User: Which surface of donkey albumin does this 83-residue minibinder cover?

Target albumin domain: RGVLRRDTHKSEIAHRFNDLGEKHFKGLVLVAFSQYLQQCPFEDHVKLVNEVTEFAKKCAADESAENCDKSLHTLFGDKLCTVATLRATYGELADCCEKQEPERNECFLTHKDDHPNLPKLKPEPDAQCAAFQEDPDKFLGKYLYEVARRHPYFYGPELLFHAEEYKADFTECCPADDKAGCLIPKLDALK

Starting binder: MREEIKRRVEEKLKEADYDVEEFREFLRELVEENPDFSFDDFLFVMRLVYDYAGGKNPYFVRRAIRILFKIAFGFDGFLDDEQ

Model: It covers a mostly helical surface. Binder helices 3 and 4 lie across albumin's Tyr155, Pro157, Phe161 and nearby glutamates, while the binder's tail loop reaches a hydrophobic patch around albumin's Phe25, Val29 and Leu72. All structures and outcomes here are computed predictions, untested by experiment.

User: What happens to binding with aspartate in place of Arg62, tyrosine in place of Phe75 and tryptophan in place of Phe78? On albumin, Arg62 grazes Glu158, Phe75 meets Arg16 and Leu20, and Phe78 covers the hydrophobic patch.

Model: Predicted binding stays level. Tyr75 keeps its partners and Trp78 reaches albumin's His73 and Phe76, but binder Leu79 loses those two, suggesting an even trade.

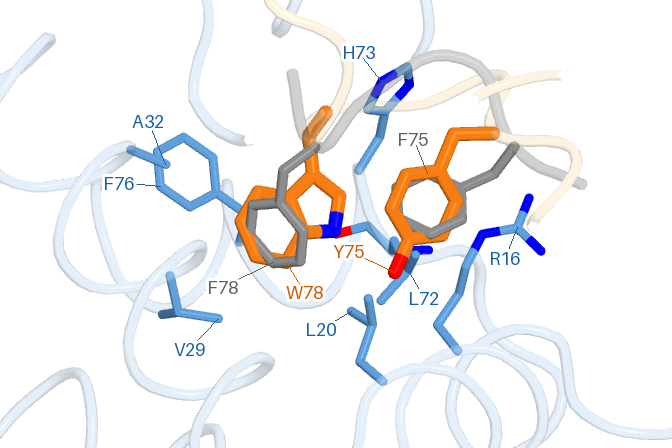
Tryptophan in place of Phe78 and tyrosine in place of Phe75 (old gray, new orange), near albumin's Arg16 and Leu72 (blue). These views use one predicted model apiece and draw its polar contacts as dashes; the description keeps to bonds found in a majority of the models.

User: How does binding shift with alanine in place of Glu22, leucine in place of Ile67 and alanine in place of Phe69? Only Phe69 touches albumin, at Leu20 and Pro157.

Model: No shift is predicted. Ala69 gives up both contacts, while binder Phe39 picks up albumin's Pro157, perhaps compensating.

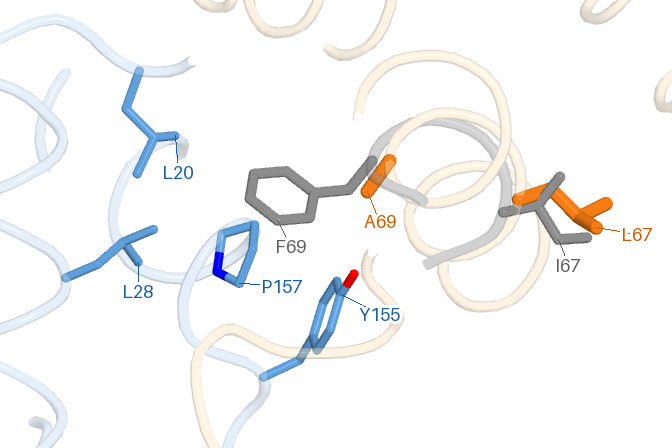
Alanine in place of Phe69 and leucine in place of Ile67, with albumin's Leu20 and Pro157.

User: Could aspartate in place of both Gly77 and Glu82, with glycine in place of Leu79, weaken the interaction? Of these tail residues, only Leu79 rests firmly on albumin, at His73 and Phe76.

Model: Unlikely; it is expected to stay similar. Gly79's backbone hydrogen-bonds to albumin's Tyr36 and Asn105, possibly offsetting the lost packing.

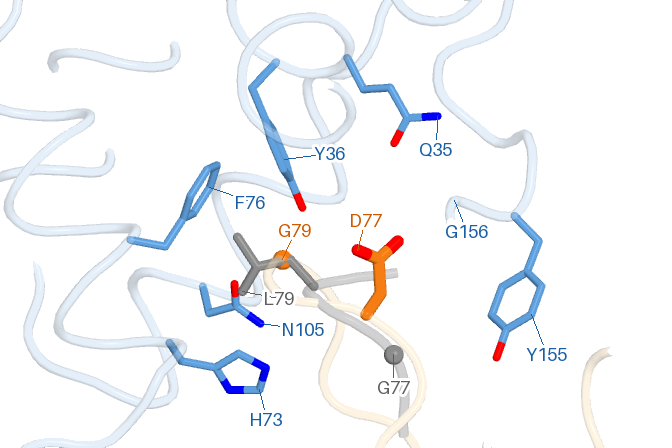
Glycine in place of Leu79 and aspartate in place of Gly77, with albumin's Tyr36, His73 and Asn105.

User: Say whether glutamate in place of Asp40, phenylalanine in place of Leu43 and glycine in place of Asp80 raise binding. Leu43 meets albumin's Phe161 and Glu164; the aspartates touch little.

Model: They don't; modelled binding is flat. Phe43 adds albumin's His24 and Leu160, but binder Arg47 leaves albumin's Phe161, which may cancel the benefit.

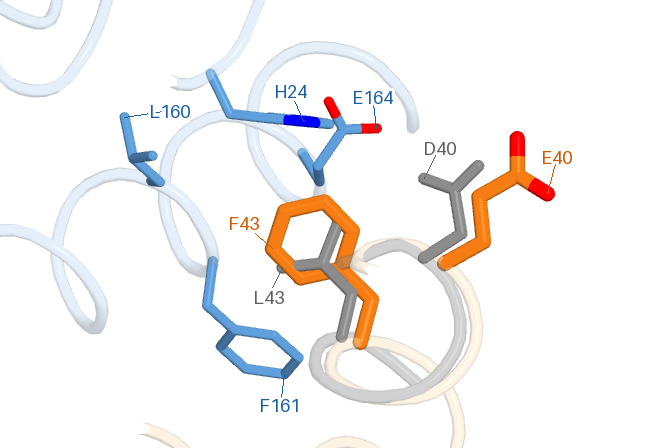
Phenylalanine in place of Leu43 and glutamate in place of Asp40, with albumin's His24 and Phe161.

User: What happens with tyrosine in place of Arg62, phenylalanine in place of Ile65 and alanine in place of Phe69, all on helix 4? Ile65 lies against albumin's Tyr155 and Glu158.

Model: Binding is predicted to hold level. Phe65 gains albumin's Phe161 as binder Arg47 loses it, apparently another exchange.

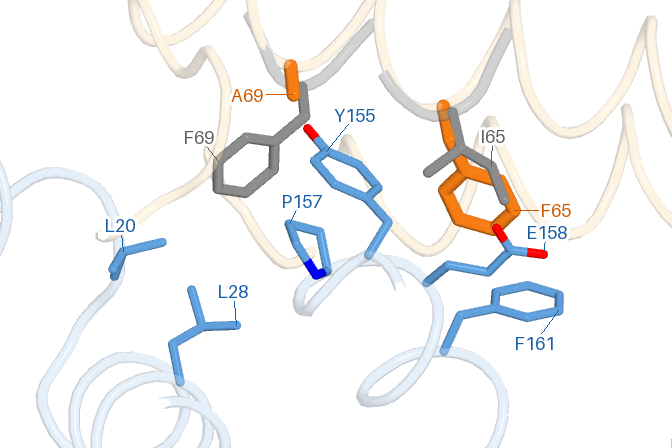
Phenylalanine in place of Ile65 and alanine in place of Phe69, with albumin's Tyr155 and Phe161.

User: Does binding shift with just lysine in place of Arg62 and alanine in place of Phe69, removing the ring from albumin's Leu20 and Pro157?

Model: In the predictions, it doesn't. Lys62 finds no lasting partner and Ala69 only brushes albumin's Tyr155, so the ring seems dispensable.

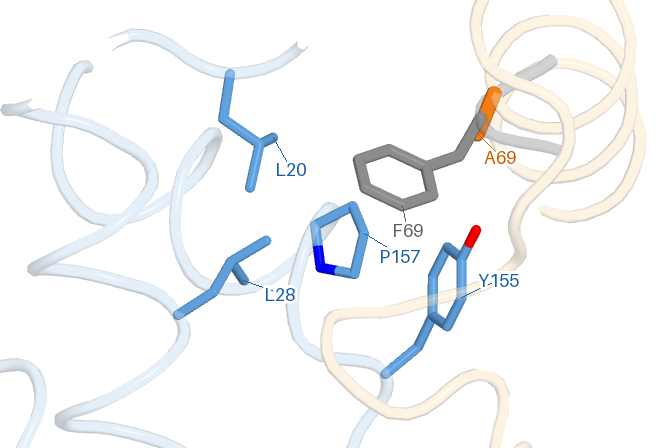
Alanine in place of Phe69, with albumin's Leu20, Tyr155 and Pro157.

User: Could valine in place of Phe39, lysine in place of Ile65 and tryptophan in place of Phe78 weaken the interaction? All three touch albumin, with Phe39, on helix 3, against its Leu20, His24 and Leu160.

Model: Yes, a large loss is predicted. No reliable bound arrangement emerges, leaving no contacts to interpret. Shrinking one hydrophobic side chain and charging another may be responsible, but neither change is isolated.

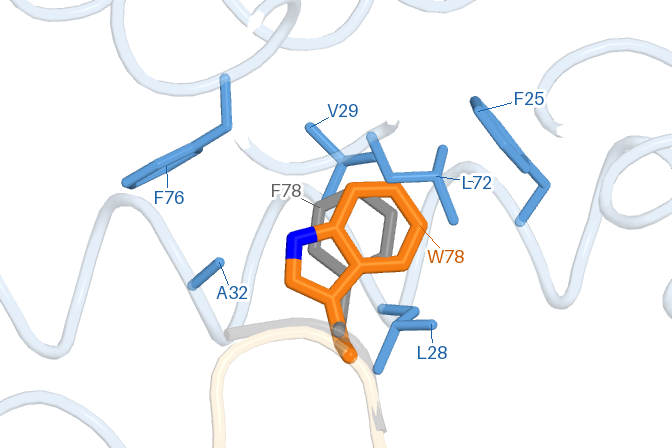
Tryptophan in place of Phe78, with albumin's Phe25, Val29 and Leu72.

User: Say whether histidine in place of Arg47, tyrosine in place of Arg62 and valine in place of Phe78 raise binding. Arg47, on helix 3, forms a salt bridge with albumin's Glu165.

Model: They don't; predicted binding dips slightly. The bridge becomes a hydrogen bond, and Val78 moves to albumin's Leu28, Ala32 and Phe76. Lost charge pairing or the smaller side chain could account for it.

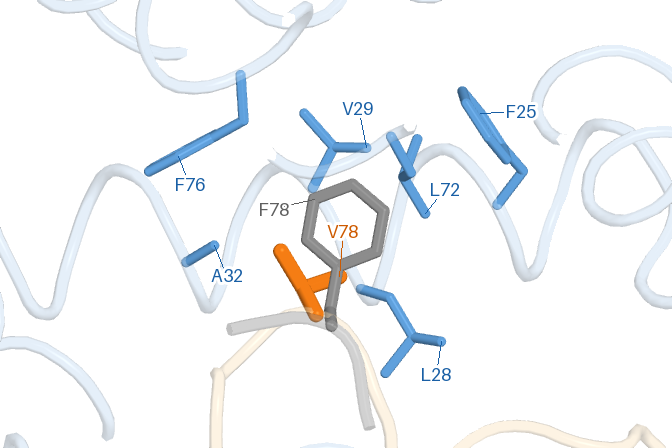
Valine in place of Phe78, with albumin's Leu28, Ala32 and Phe76.

User: What happens with methionine in place of both Phe42 and Leu43, and tyrosine in place of Gly77? Phe42 sits on albumin's Pro157, and Gly77 skims its Tyr155.

Model: Binding is expected to deteriorate. Met43 stays engaged and Tyr77 adds packing and a hydrogen bond to albumin's Gln35, but Met42 loses contact. Aromatic rings stack well on proline, so that loss may outweigh the gains.

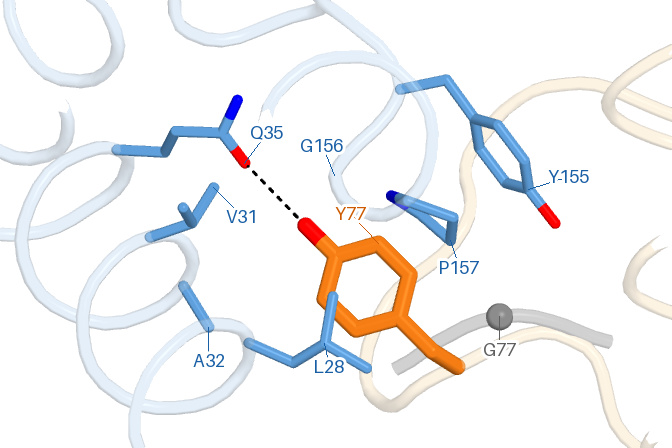
Tyrosine in place of Gly77, with albumin's Gln35, Tyr155 and Pro157.

User: How does binding shift with tryptophan in place of Tyr50, asparagine in place of Ile65 and isoleucine in place of Gly77? Tyr50, on helix 3, contacts albumin's Phe161 and His162.

Model: The predicted shift is downward. Trp50 keeps both and adds albumin's Leu190, while Asn65 hydrogen-bonds to the backbone of albumin's Glu158 but leaves its Tyr155. A polar side chain may suit that aromatic surface poorly.

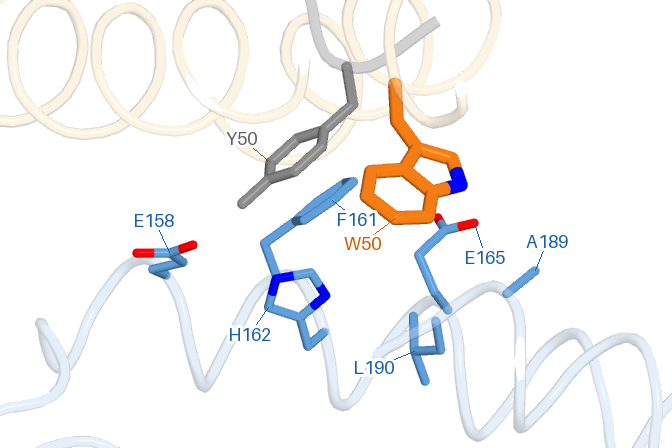
Tryptophan in place of Tyr50, with albumin's Phe161, His162 and Leu190.

User: Could phenylalanine in place of Arg47, isoleucine in place of Arg66 and glutamine in place of Leu79 weaken the interaction? Their albumin partners include Glu165, Tyr155 and Phe76, respectively.

Model: Unlikely; computed binding stays similar. The salt bridge goes, but Ile66 retains albumin's Tyr155, and Gln79 hydrogen-bonds to albumin's Gln35 and Gly156, perhaps making up the difference.

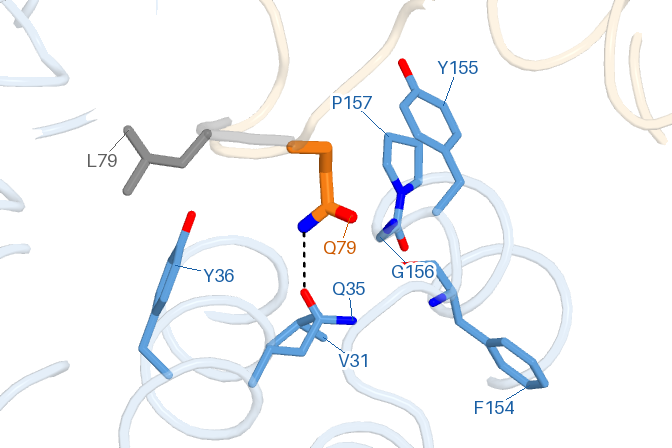
Glutamine in place of Leu79, with albumin's Gln35, Tyr155 and Gly156.

User: Say whether isoleucine in place of Val49, on helix 3, and glycine in place of Asp80 raise binding. Neither old residue has a lasting albumin contact.

Model: They do in the predictions, and this design replaces the start as the running best. Neither new residue engages albumin, but the binder resettles, with hydrogen bonds from Asp40 to albumin's His24 and from Asp81 to its Tyr36. The effect looks indirect, perhaps through helix packing or tail flexibility.

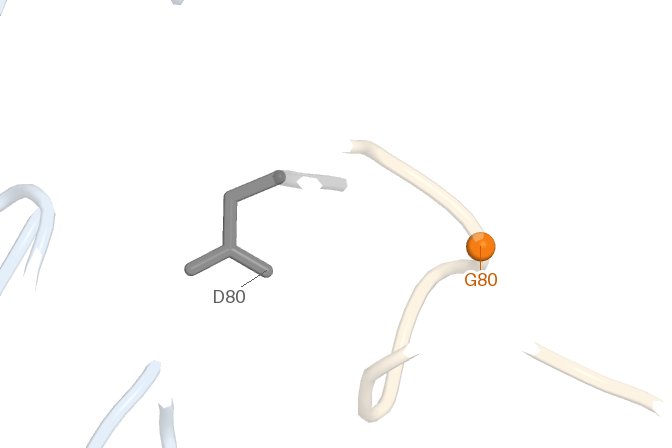
Glycine in place of Asp80, with the old binder overlaid on the new pose.

User: What happens when that design carries valine in place of Met46, lysine in place of Arg62 and proline in place of Asp81? Met46 touches albumin's Glu158 and Phe161, Arg62 is free, and Asp81 has its new hydrogen bond.

Model: Predicted binding improves, and all three carry forward. Pro81 drops that bond, Val46 keeps albumin's Phe161, and Lys62 forms a salt bridge with albumin's Glu158. The same lysine made no bridge earlier, so the smaller valine may be giving it room.

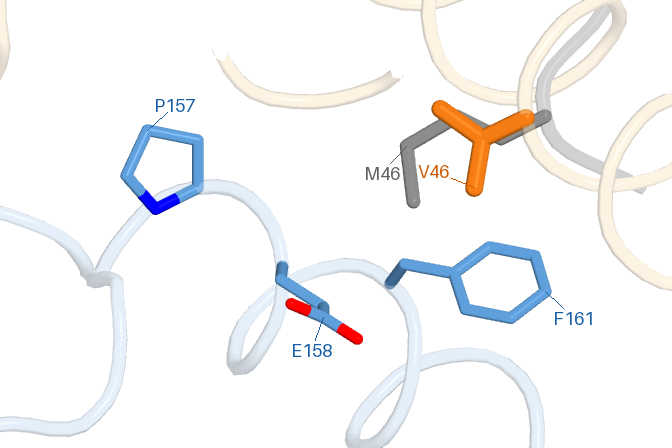
Valine in place of Met46, with albumin's Glu158 and Phe161.

User: How does binding shift with alanine in place of both Leu68 and Phe69, and aspartate in place of Gly77? Only Phe69 now contacts albumin, at Leu20, Leu28, Tyr155 and Pro157.

Model: It is predicted to shift upward, giving a new running best. Ala69 keeps albumin's Tyr155, which binder Asp76 also reaches through a backbone hydrogen bond, and binder Phe39 gains albumin's Pro157. Less bulk may help the helices settle, though Ala69 and Asp77 both appeared in level steps, so context or Ala68 probably matters.

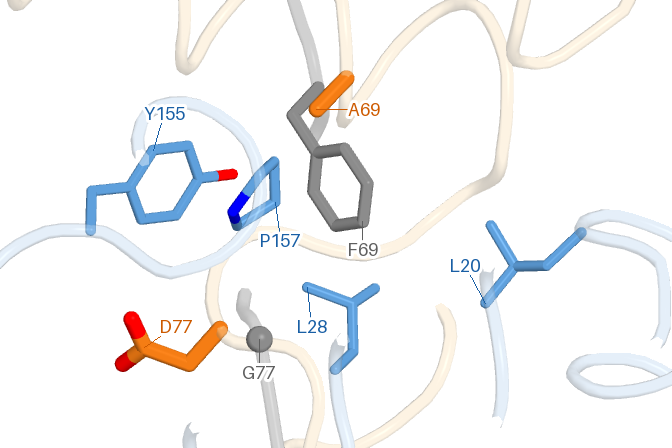
Alanine in place of Phe69 and aspartate in place of Gly77, with albumin's Tyr155 and Pro157.

User: Could isoleucine in place of Val46 and glycine in place of Leu79 weaken the interaction? On albumin, Val46 meets Phe161, and Leu79 meets Tyr36, Leu72, His73 and Phe76.

Model: Unlikely; modelled binding is similar, so neither is kept. Ile46 holds the same partner. Gly79 loses its packing, but new backbone hydrogen bonds to albumin's Arg5 and Arg16 may compensate.

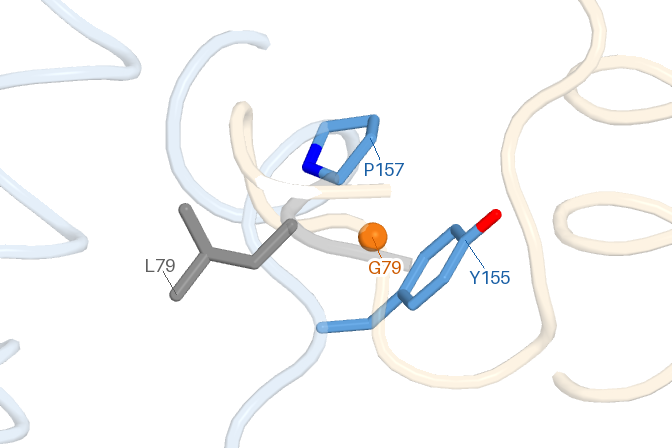
Glycine in place of Leu79 near albumin's Tyr155 and Pro157, with the old binder overlaid on the new pose.

User: Say whether leucine in place of Ile5, alanine in place of Ile67 and aspartate in place of Pro81 raise binding. Only Pro81 even grazes albumin, at Glu12 and Arg16.

Model: They don't; they lower predicted binding. The tail loses backbone hydrogen bonds to both those residues. Proline may have held it in shape, or Ala67 may loosen the fold.

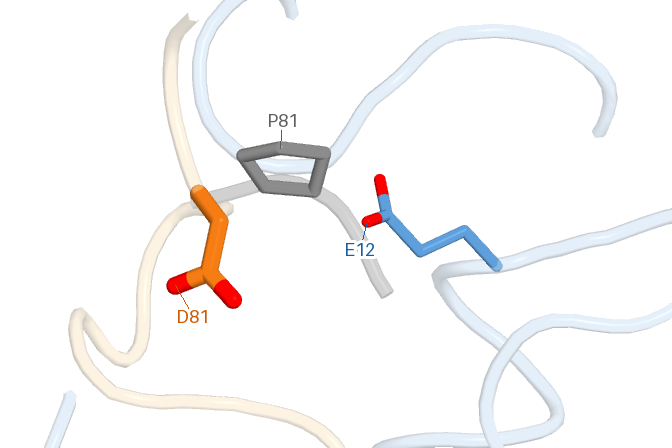
Aspartate in place of Pro81, with albumin's Glu12.

User: What happens with aspartate in place of both Pro35 and Phe75, and tryptophan in place of Leu79? In the loops, Pro35 brushes albumin's Arg1, and Phe75 covers its Arg16 and Leu20.

Model: Binding is expected to deteriorate sharply. Asp35 pairs with albumin's Arg1 and Trp79 finds hydrophobic partners, but Asp75 swaps aromatic packing for a negative charge near albumin's Glu12, plausibly the main cost.

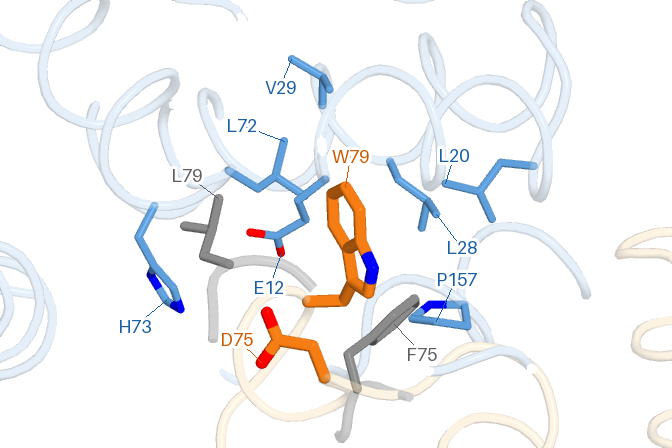
Tryptophan in place of Leu79 and aspartate in place of Phe75 near albumin's Glu12, Leu20 and Leu72, with the old binder overlaid on the new pose.

User: How does binding shift with tyrosine in place of Phe37 and leucine in place of Phe39? Phe37's backbone bonds to albumin's Arg1, and Phe39 spans its Leu20, His24, Pro157 and Leu160.

Model: Computed binding shifts downward. Tyr37 disengages, and Leu39 reaches only albumin's Leu20 and His24, suggesting leucine is too small to span the site.

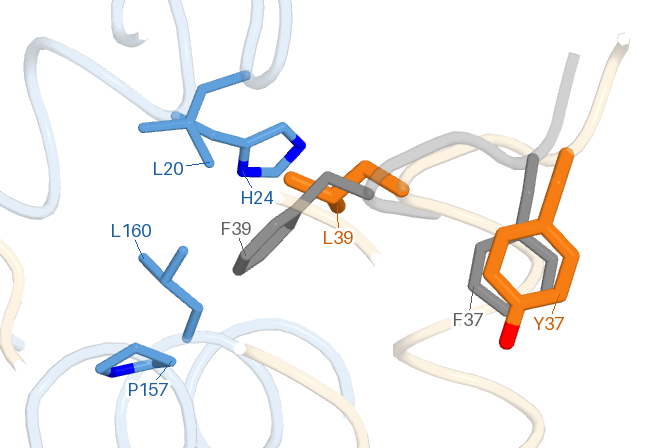
Leucine in place of Phe39 and tyrosine in place of Phe37, with albumin's Leu20, His24, Pro157 and Leu160.

User: Could glutamate in place of Arg24, arginine in place of Glu32 and aspartate in place of Phe44 weaken the interaction? These sit on helices 2 and 3 without lasting albumin contacts.

Model: Unlikely; a slight strengthening is predicted, making this the running best. The new residues also stay off albumin, so contacts don't explain the gain.

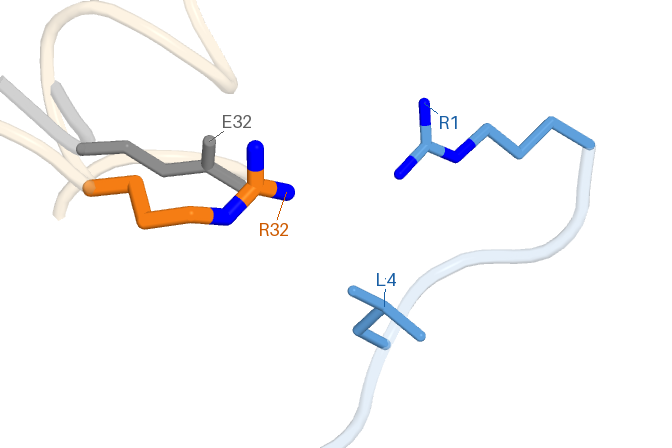
Arginine in place of Glu32, with albumin's Arg1 and Leu4.

User: Which design is best overall?

Model: That one, which is predicted to bind far better than the start. It carries Glu24, Arg32, Asp44, Val46, Ile49, Lys62, Ala68, Ala69, Asp77, Gly80 and Pro81.

Its sequence: MREEIKRRVEEKLKEADYDVEEFEEFLRELVRENPDFSFDDFLDVVRLIYDYAGGKNPYFVKRAIRIAAKIAFGFDDFLGPEQ

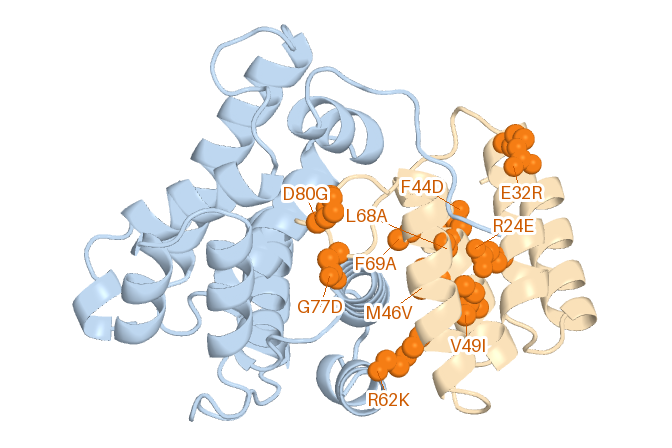
The final complex, with albumin pale blue, the binder pale orange and changed side chains as orange spheres.

User: What does this target want from a binder?

Model: The predictions favor hydrophobic packing edged with polar partners. On helix 3, that means aromatic Phe39 and Phe42 at albumin's Pro157, with Leu43, Val46 and Tyr50 around its Phe161. Binder Asp40 and Arg47 pair with albumin's His24 and Glu165, though that salt bridge seems replaceable. On helix 4, nonpolar Ile65 and small Ala69 suit albumin's Tyr155.

In the tail, they favor Phe75 over albumin's Arg16 and Leu20, and a large ring at binder position 78 in the hydrophobic patch. Gly80 and Pro81 may shape the binder's backbone for hydrogen bonding, while its Leu79 is more forgiving.

Because changes came in groups, these individual roles are inferences. The predictions argue against shrinking binder Phe39, removing the ring at 42, making 65 polar, putting an acid at 75, or adding bulk merely to gain contacts.